Fitting a nanobody to a polynucleotide kinase

A surface that mixes charged and greasy side chains poses a double problem: a binder must cover the nonpolar parts without stripping water from charges that it cannot pair. The site considered here, on a polynucleotide kinase from Chelatococcaceae, is such a surface, spread over loops and helices.

The target sequence, possibly one domain of the enzyme, is: MRRRQWIGVDLDGTLAHFDEWRGVEHIGEPVGPMVERVRRWLAEDRLVKIFTARASVDEPLRGEIIAHIHAWLERQDLPRLEVTCVKDLWMRELWDDRAVQVIPNTGVSVADELEAERLARTGKP

The starting nanobody is: QVQLVESGGGLVQAGGSLRLSCAASGSIDSINAMGWYRQAPGKQRELVAAITRVGITNYADSVKGRFTISRGNAKNTVYLQMNSLSVEDTAVYYCAAKRIDMMPYGYYLRVKTYWGQGTQVTVSS

Co-folded model of the target and the binder:
């Protein structure tokens, strides 16, 4: 039944500004370009979930945390998107400020590959 | 740096009622939820009821409809009203307070739990 692929979007540092923890009730100012990207995906009927460590606690705290996230989303004129901390087979991609993209089956990051290509073009070791 | 003091335990006949109280002191501004756990002889400690700062509650199935958790007028006190008690409710009841921290240099949440010393509830048939 859950056949739709979804886009995971991290909250702190990706969708909302983050500099330090100020408690479960506090979420930073919206990161404008990322909020607009999410809005565009929703207008294209794409499934988006908030993928956040904030949701990794047990009830009743988890319910309160999700409510704070939903209130924040509403202030951005976004719907009450599903909030999760669990990766499943249907996560098509993840948007996260603390992610490193790895080239499959290599142990090499995309960033490392790009740097190696840059060095090869300049002739430096 | 959170101290919890329980009161209200004791001996009660089956079908009776008791009201437990827990007062927190110390660094209480950071407490996100308070609640009650219990441990009967030979059993593992289990959740009874919990309440968040904003009043969201969670109950064990075995106590729903009989027990009610509430916060006092002071932010640092919780009560457990226990009605229709049976011998199966006999246990040491522990007050707990939970704080959610994000590690300053880490990437994860930690739930720190503070425990009271416990109060005995004994239900006689």

All structures and binding effects below are inferred by computation, and none has been measured. Numbering runs sequentially along each chain, with no antibody scheme. Replacements are always in the binder and are made on the template, the best design so far.

The first design is T52→K/L109→E. In CDR2, T52 rests on target P60 and L61 and hydrogen-bonds to E64; in CDR3, L109 lies against target W21, A53 and R54. The result is far inferior by the score, and the binder cannot be placed reliably. Lysine may be too long for threonine's niche, or glutamate may be costly on a largely nonpolar patch.

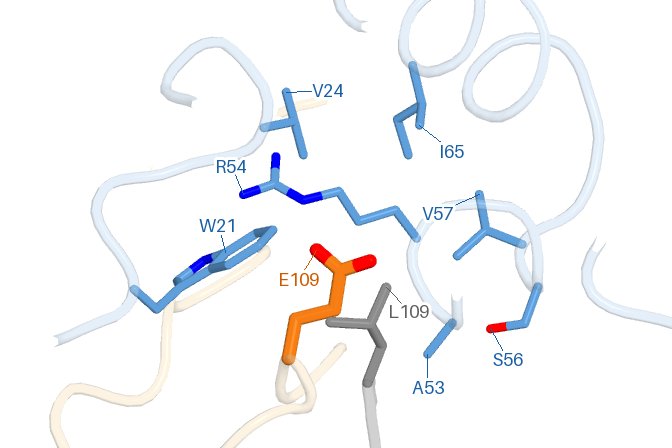
L109→E, laid onto the earlier pose near target W21, A53 and R54, with the old side chain gray, the new one orange and target residues blue. In every panel, a dashed line is a polar contact in that particular model; a bond that most other predictions lack is treated as absent in the text.

A33→W/Y107→E alters a CDR1 alanine touching target L61 and a CDR3 tyrosine leaning on target R98. This too is far inferior to the template, with no dependable pose. Tryptophan could crowd L61, and glutamate could be repelled by nearby target aspartates.

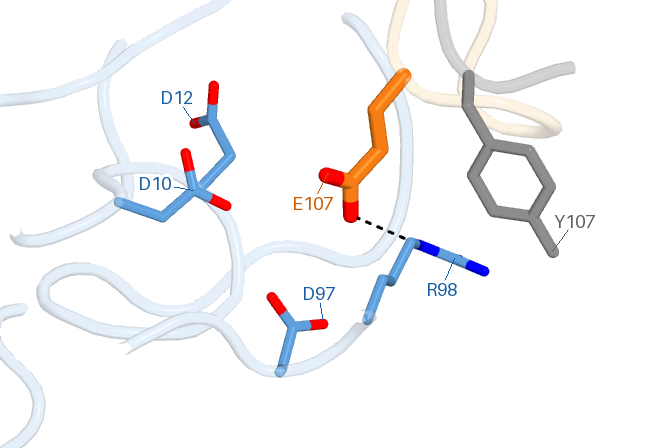
Y107→E near target D10, D12, D97 and R98.

In I51→T/R53→N/N58→Q, I51 grazes target P60, R53 forms a salt bridge with target E25, and N58 sits on target E59 and P60. The score is essentially unchanged, so the template stays. Q58 keeps both neighbors, T51 has no stable partner, and N53 brushes target E64. The salt bridge seems dispensable, although new packing elsewhere, on target V57, L61 and G63, may offset its loss.

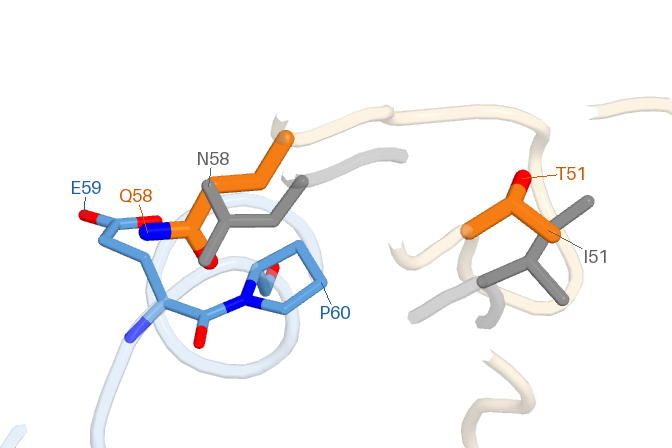
N58→Q and I51→T with target E59 and P60.

P104→S/Y107→K changes a proline with no lasting target contact and the tyrosine on target R98. Superior by the score, this becomes the template. K107 still lies along R98, but adds salt bridges to target D10 and D97 and a hydrogen bond to the D12 backbone. S104 only skims target F18 and D19. An amine on a flexible chain suits an acidic cluster, so lysine is a plausible contributor, though the two replacements are not tested apart.

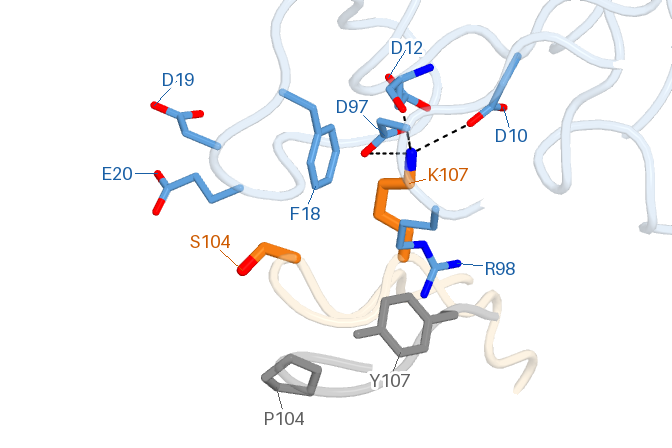
Y107→K and P104→S among target D10, D12, F18, D19, D97 and R98.

Next comes I100→M/M102→V/K107→R. I100 nestles among target W21, V24, V57 and L61, with a backbone hydrogen bond to W21. M102 touches target F18, W21 and R54, and K107 holds the aspartates. The design is far inferior by the score and yields no trustworthy pose. Each replacement keeps its chemical class, which suggests that shape matters at one or more of these positions.

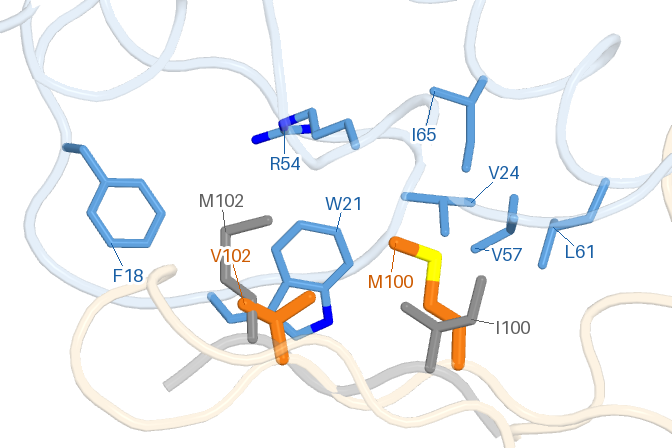
I100→M and M102→V near target F18, W21, V24, V57 and L61.

I100→W/K107→Y again changes the isoleucine in the nonpolar patch and the lysine paired with target D10 and D97. By the score it is far inferior, and its placement is uncertain. Tyrosine cannot supply the salt bridges, and tryptophan may overfill the patch.

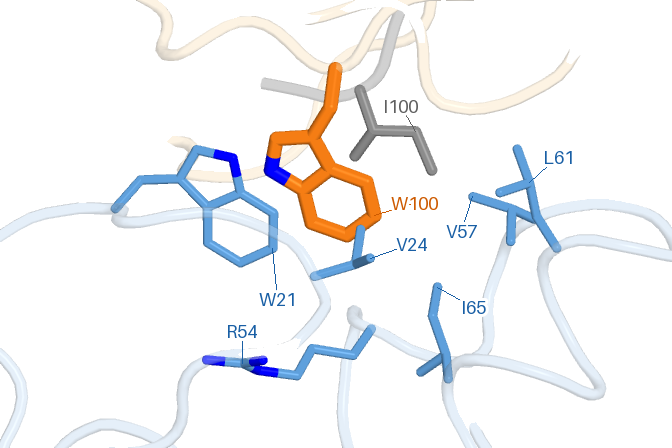
I100→W, laid onto the earlier pose among target W21, V24, V57 and L61.

N32→D/G106→S involves an asparagine against target L61 and a glycine without a steady partner. It proves superior, and both replacements are carried forward. D32 stays on L61, while S106 makes a backbone hydrogen bond to target R98. Serine, being less flexible than glycine, may steady the loop beside K107, but D32 could also contribute.

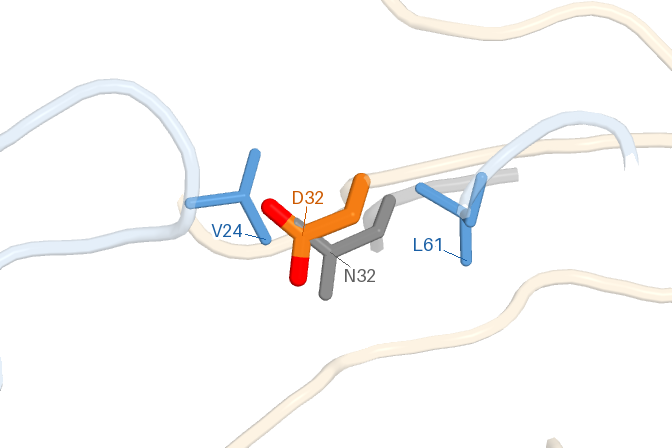
N32→D beside target V24 and L61.

In N58→L/L109→T, the asparagine lies on target E59 and P60, and the leucine now covers target A53 and V57. The pair is inferior by the score. L58 keeps the same neighbors, T109 trades its packing for a hydrogen bond to the target A53 backbone, and K107's charge is no longer close to target R98. Lost nonpolar cover may outweigh those apparent gains, or leucine may sit poorly beside E59.

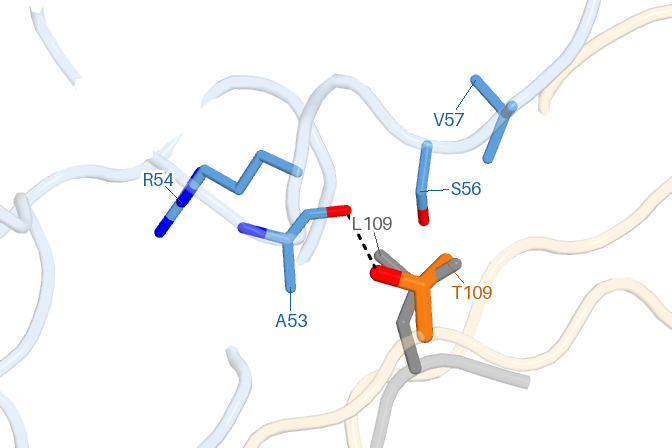
L109→T with target A53, R54, S56 and V57.

I100→K/K107→V puts a charge where isoleucine meets target W21, V24, V57 and L61, and removes the one facing target D10 and D97. The outcome is far inferior, with no reliable model of the complex. Both chemistries look mismatched: an amine among greasy groups, and a short hydrocarbon facing carboxylates.

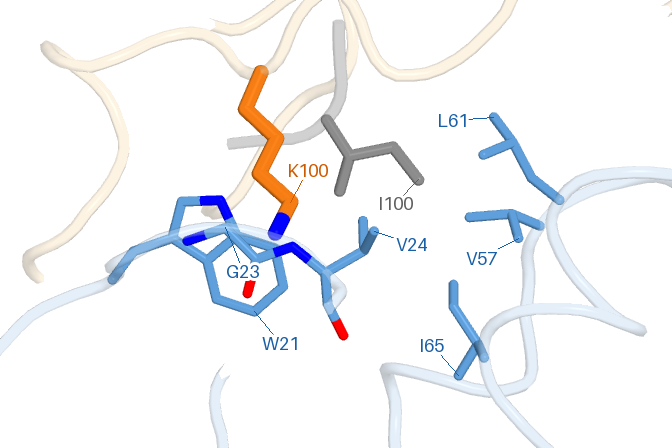
I100→K, laid onto the earlier pose near target W21, V24, V57 and L61.

D32→Q/S104→Y replaces the aspartate on target L61 and a serine that now hydrogen-bonds to the target D19 backbone. This design is also far inferior by the score, and no clear pose emerges. A bulky ring may not fit where serine approaches the backbone, though glutamine may share the blame.

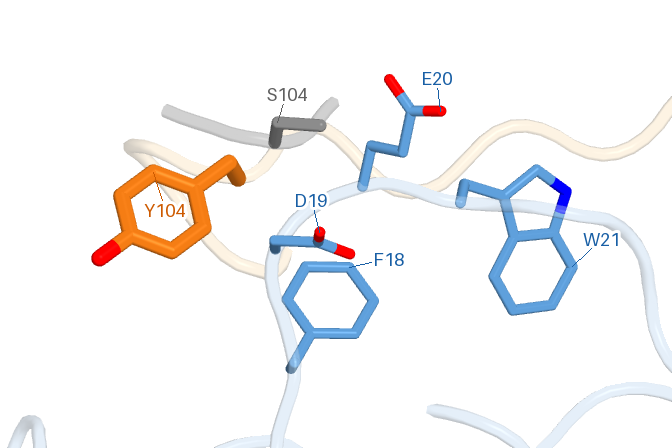
S104→Y near target F18, D19, E20 and W21.

G55→D/R99→T/Y105→P changes three residues that lack persistent target contacts. The design is superior by the score and takes over as the template. D55 and T99 remain unengaged, P105 just reaches target R98, and K107's charge is no longer close to that arginine. The contacts explain little here; proline may help preshape CDR3.

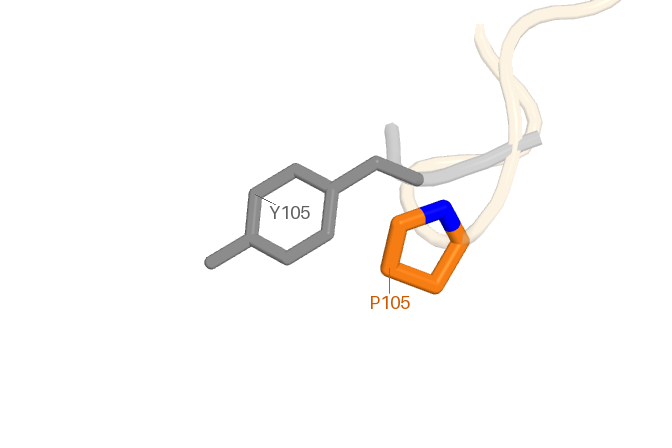
Y105→P, with no target residue near enough to draw.

With A33→L/I56→G/M102→D, the contacts at stake are A33 on target L61, I56 on target E64, and M102 on target F18 and W21. The combination is far inferior and has no well-defined pose. Aspartate is probably a poor partner for two aromatic rings, while glycine removes a packing side chain and leucine adds bulk.

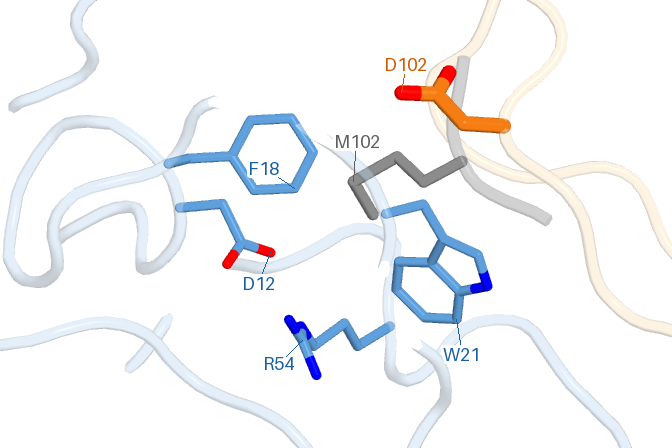
M102→D among target D12, F18, W21 and R54.

I56→Y/I100→L/D101→R changes the isoleucine on target E64, the one in the nonpolar patch, and an aspartate that grazes target W21. By the score this is superior, and all three enter the template. Y56 spreads over target P60, G63 and E64. L100 keeps the backbone hydrogen bond to target W21 and the packing on V24, V57 and L61, while R101 takes over packing against W21. Binder D32 also reaches target V24. Broader coverage probably helps, as may a positive charge near an acidic surface.

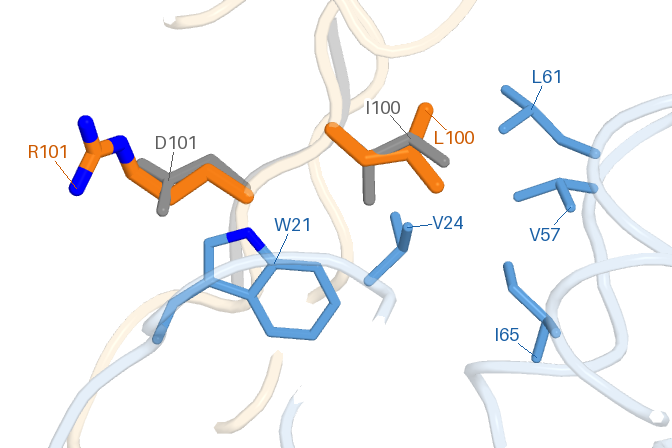
I100→L and D101→R with target W21, V24, V57 and L61.

L100→R/S104→E introduces charges where leucine meets target V24, V57 and L61 and where serine bonds to the target D19 backbone. It is far inferior to the template, leaving the binder's position unresolved. Burying arginine is likely costly, and glutamate may be repelled by target D19 and E20.

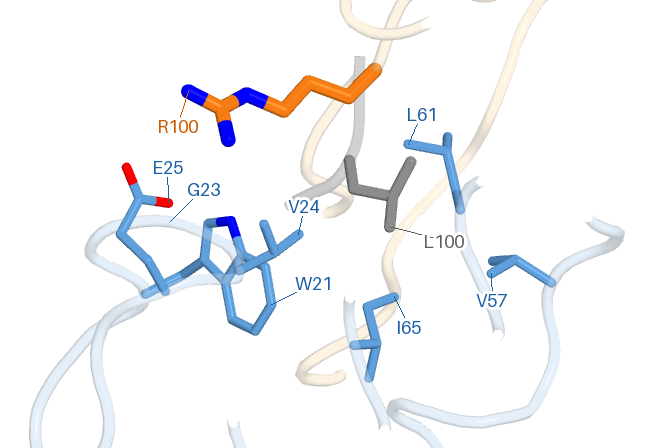
L100→R near target W21, V24, V57 and L61.

In I51→L/T57→V/M102→G, the first two residues only brush target P60, whereas M102 lies against target D12, F18 and W21. The design is far inferior by the score. L51 and V57 remain marginal, and G102 keeps just a trace of contact with W21. Losing methionine's packing is the likeliest cause, even though binder L109 gains contact with target W21 and R54.

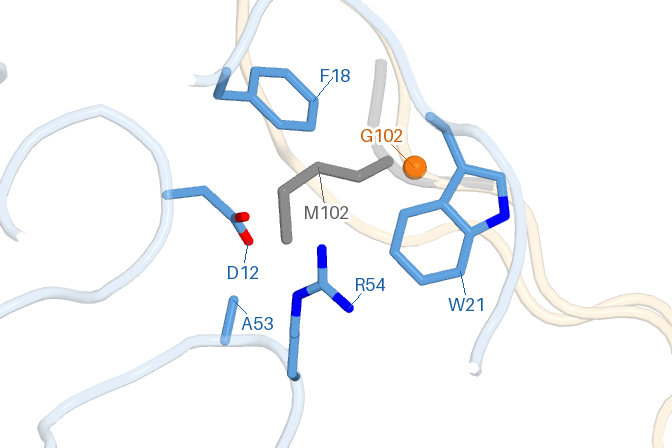
M102→G with target D12, F18, W21 and R54.

A50→L/P105→Y enlarges an alanine on target P60 and restores tyrosine at the fringe of target R98. The score is about level, and the template is retained. Both positions keep their contacts, and binder L109 picks up target V57. They appear tolerant, which cautions against crediting proline alone for the earlier gain.

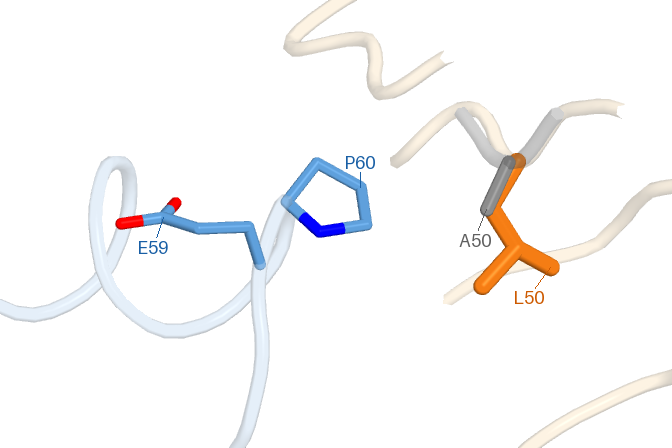
A50→L beside target E59 and P60.

A33→L/R53→L/K98→Y changes the alanine on target L61 and two residues that lightly touch target E64 and D58, respectively. This one is inferior by the score. L33 meets target P60 instead, L53 stays peripheral, and Y98 finds no steady partner. Binder L100 gains packing on target W21 but loses L61, and binder D32 loses target V24. Extra bulk at 33 may shift the fit around L61.

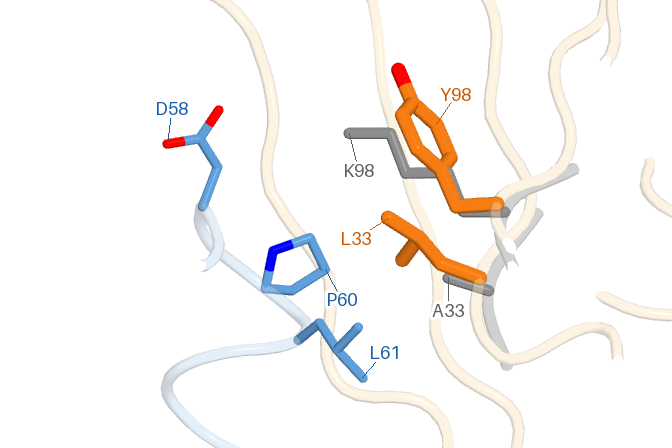
A33→L and K98→Y near target D58, P60 and L61.

M102→W/K107→R replaces the methionine on target D12, F18 and W21 and the lysine bridging target D10 and D97. The design is inferior to the template. W102 still meets both rings and adds target A53, but R107 makes neither salt bridge and sets its charge near target R98. Binder D32, R101 and S104 lose their holds on target V24, W21 and D19, respectively. The larger side chains may displace the loop, and positive charge alone seems insufficient at 107.

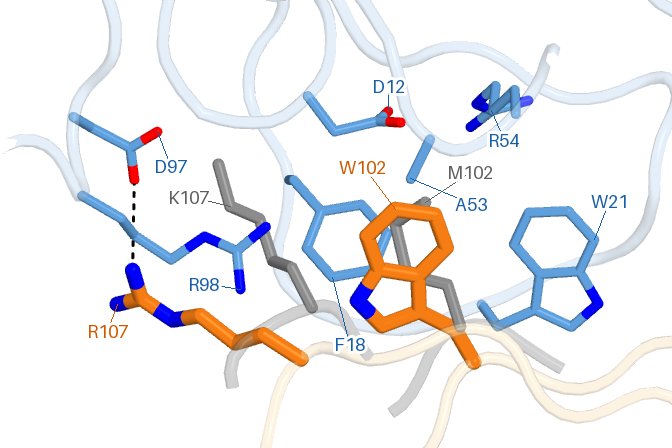
M102→W and K107→R among target D12, F18, W21, D97 and R98.

The best design overall carries N32→D/G55→D/I56→Y/R99→T/I100→L/D101→R/P104→S/Y105→P/G106→S/Y107→K. It is far superior to the start by the score, and its interface is predicted with confidence.

Its sequence is: QVQLVESGGGLVQAGGSLRLSCAASGSIDSIDAMGWYRQAPGKQRELVAAITRVDYTNYADSVKGRFTISRGNAKNTVYLQMNSLSVEDTAVYYCAAKTLRMMSPSKYLRVKTYWGQGTQVTVSS

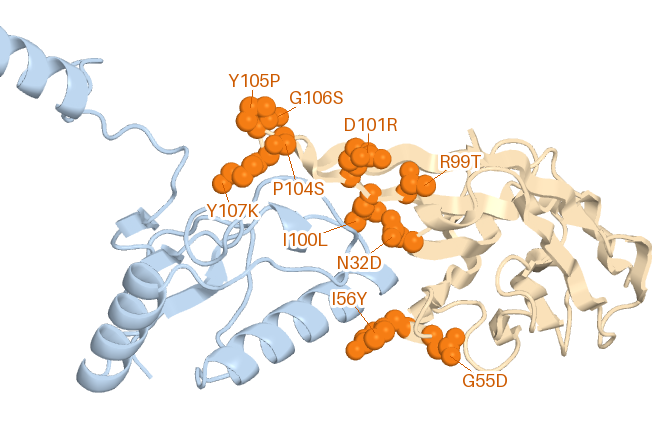
The final complex, with the target pale blue, the binder pale orange and side chains that differ from the start as orange spheres.

The predictions favor a CDR3 that serves both chemistries of the site, although replacements made in groups leave each residue's share uncertain. Binder position 107 does best with lysine, reaching target D10 and D97. Position 100 suits leucine or isoleucine against target V24, V57 and L61, with a backbone hydrogen bond to W21, and 102 suits a flexible methionine against target F18 and W21. Serines at 104 and 106 add hydrogen bonds, while R101 and L109 add packing.

Around the target helix bearing P60, L61 and E64, the models favor a small residue at binder position 33, a hydrogen-bonding threonine at 52 and a broad tyrosine at 56, with more freedom at 50 and 105. They disfavor designs that put charge at 100, 102 or 109, add bulk at 33, 100 or 104, strip the side chain from 102, or give up the lysine at 107, even for arginine.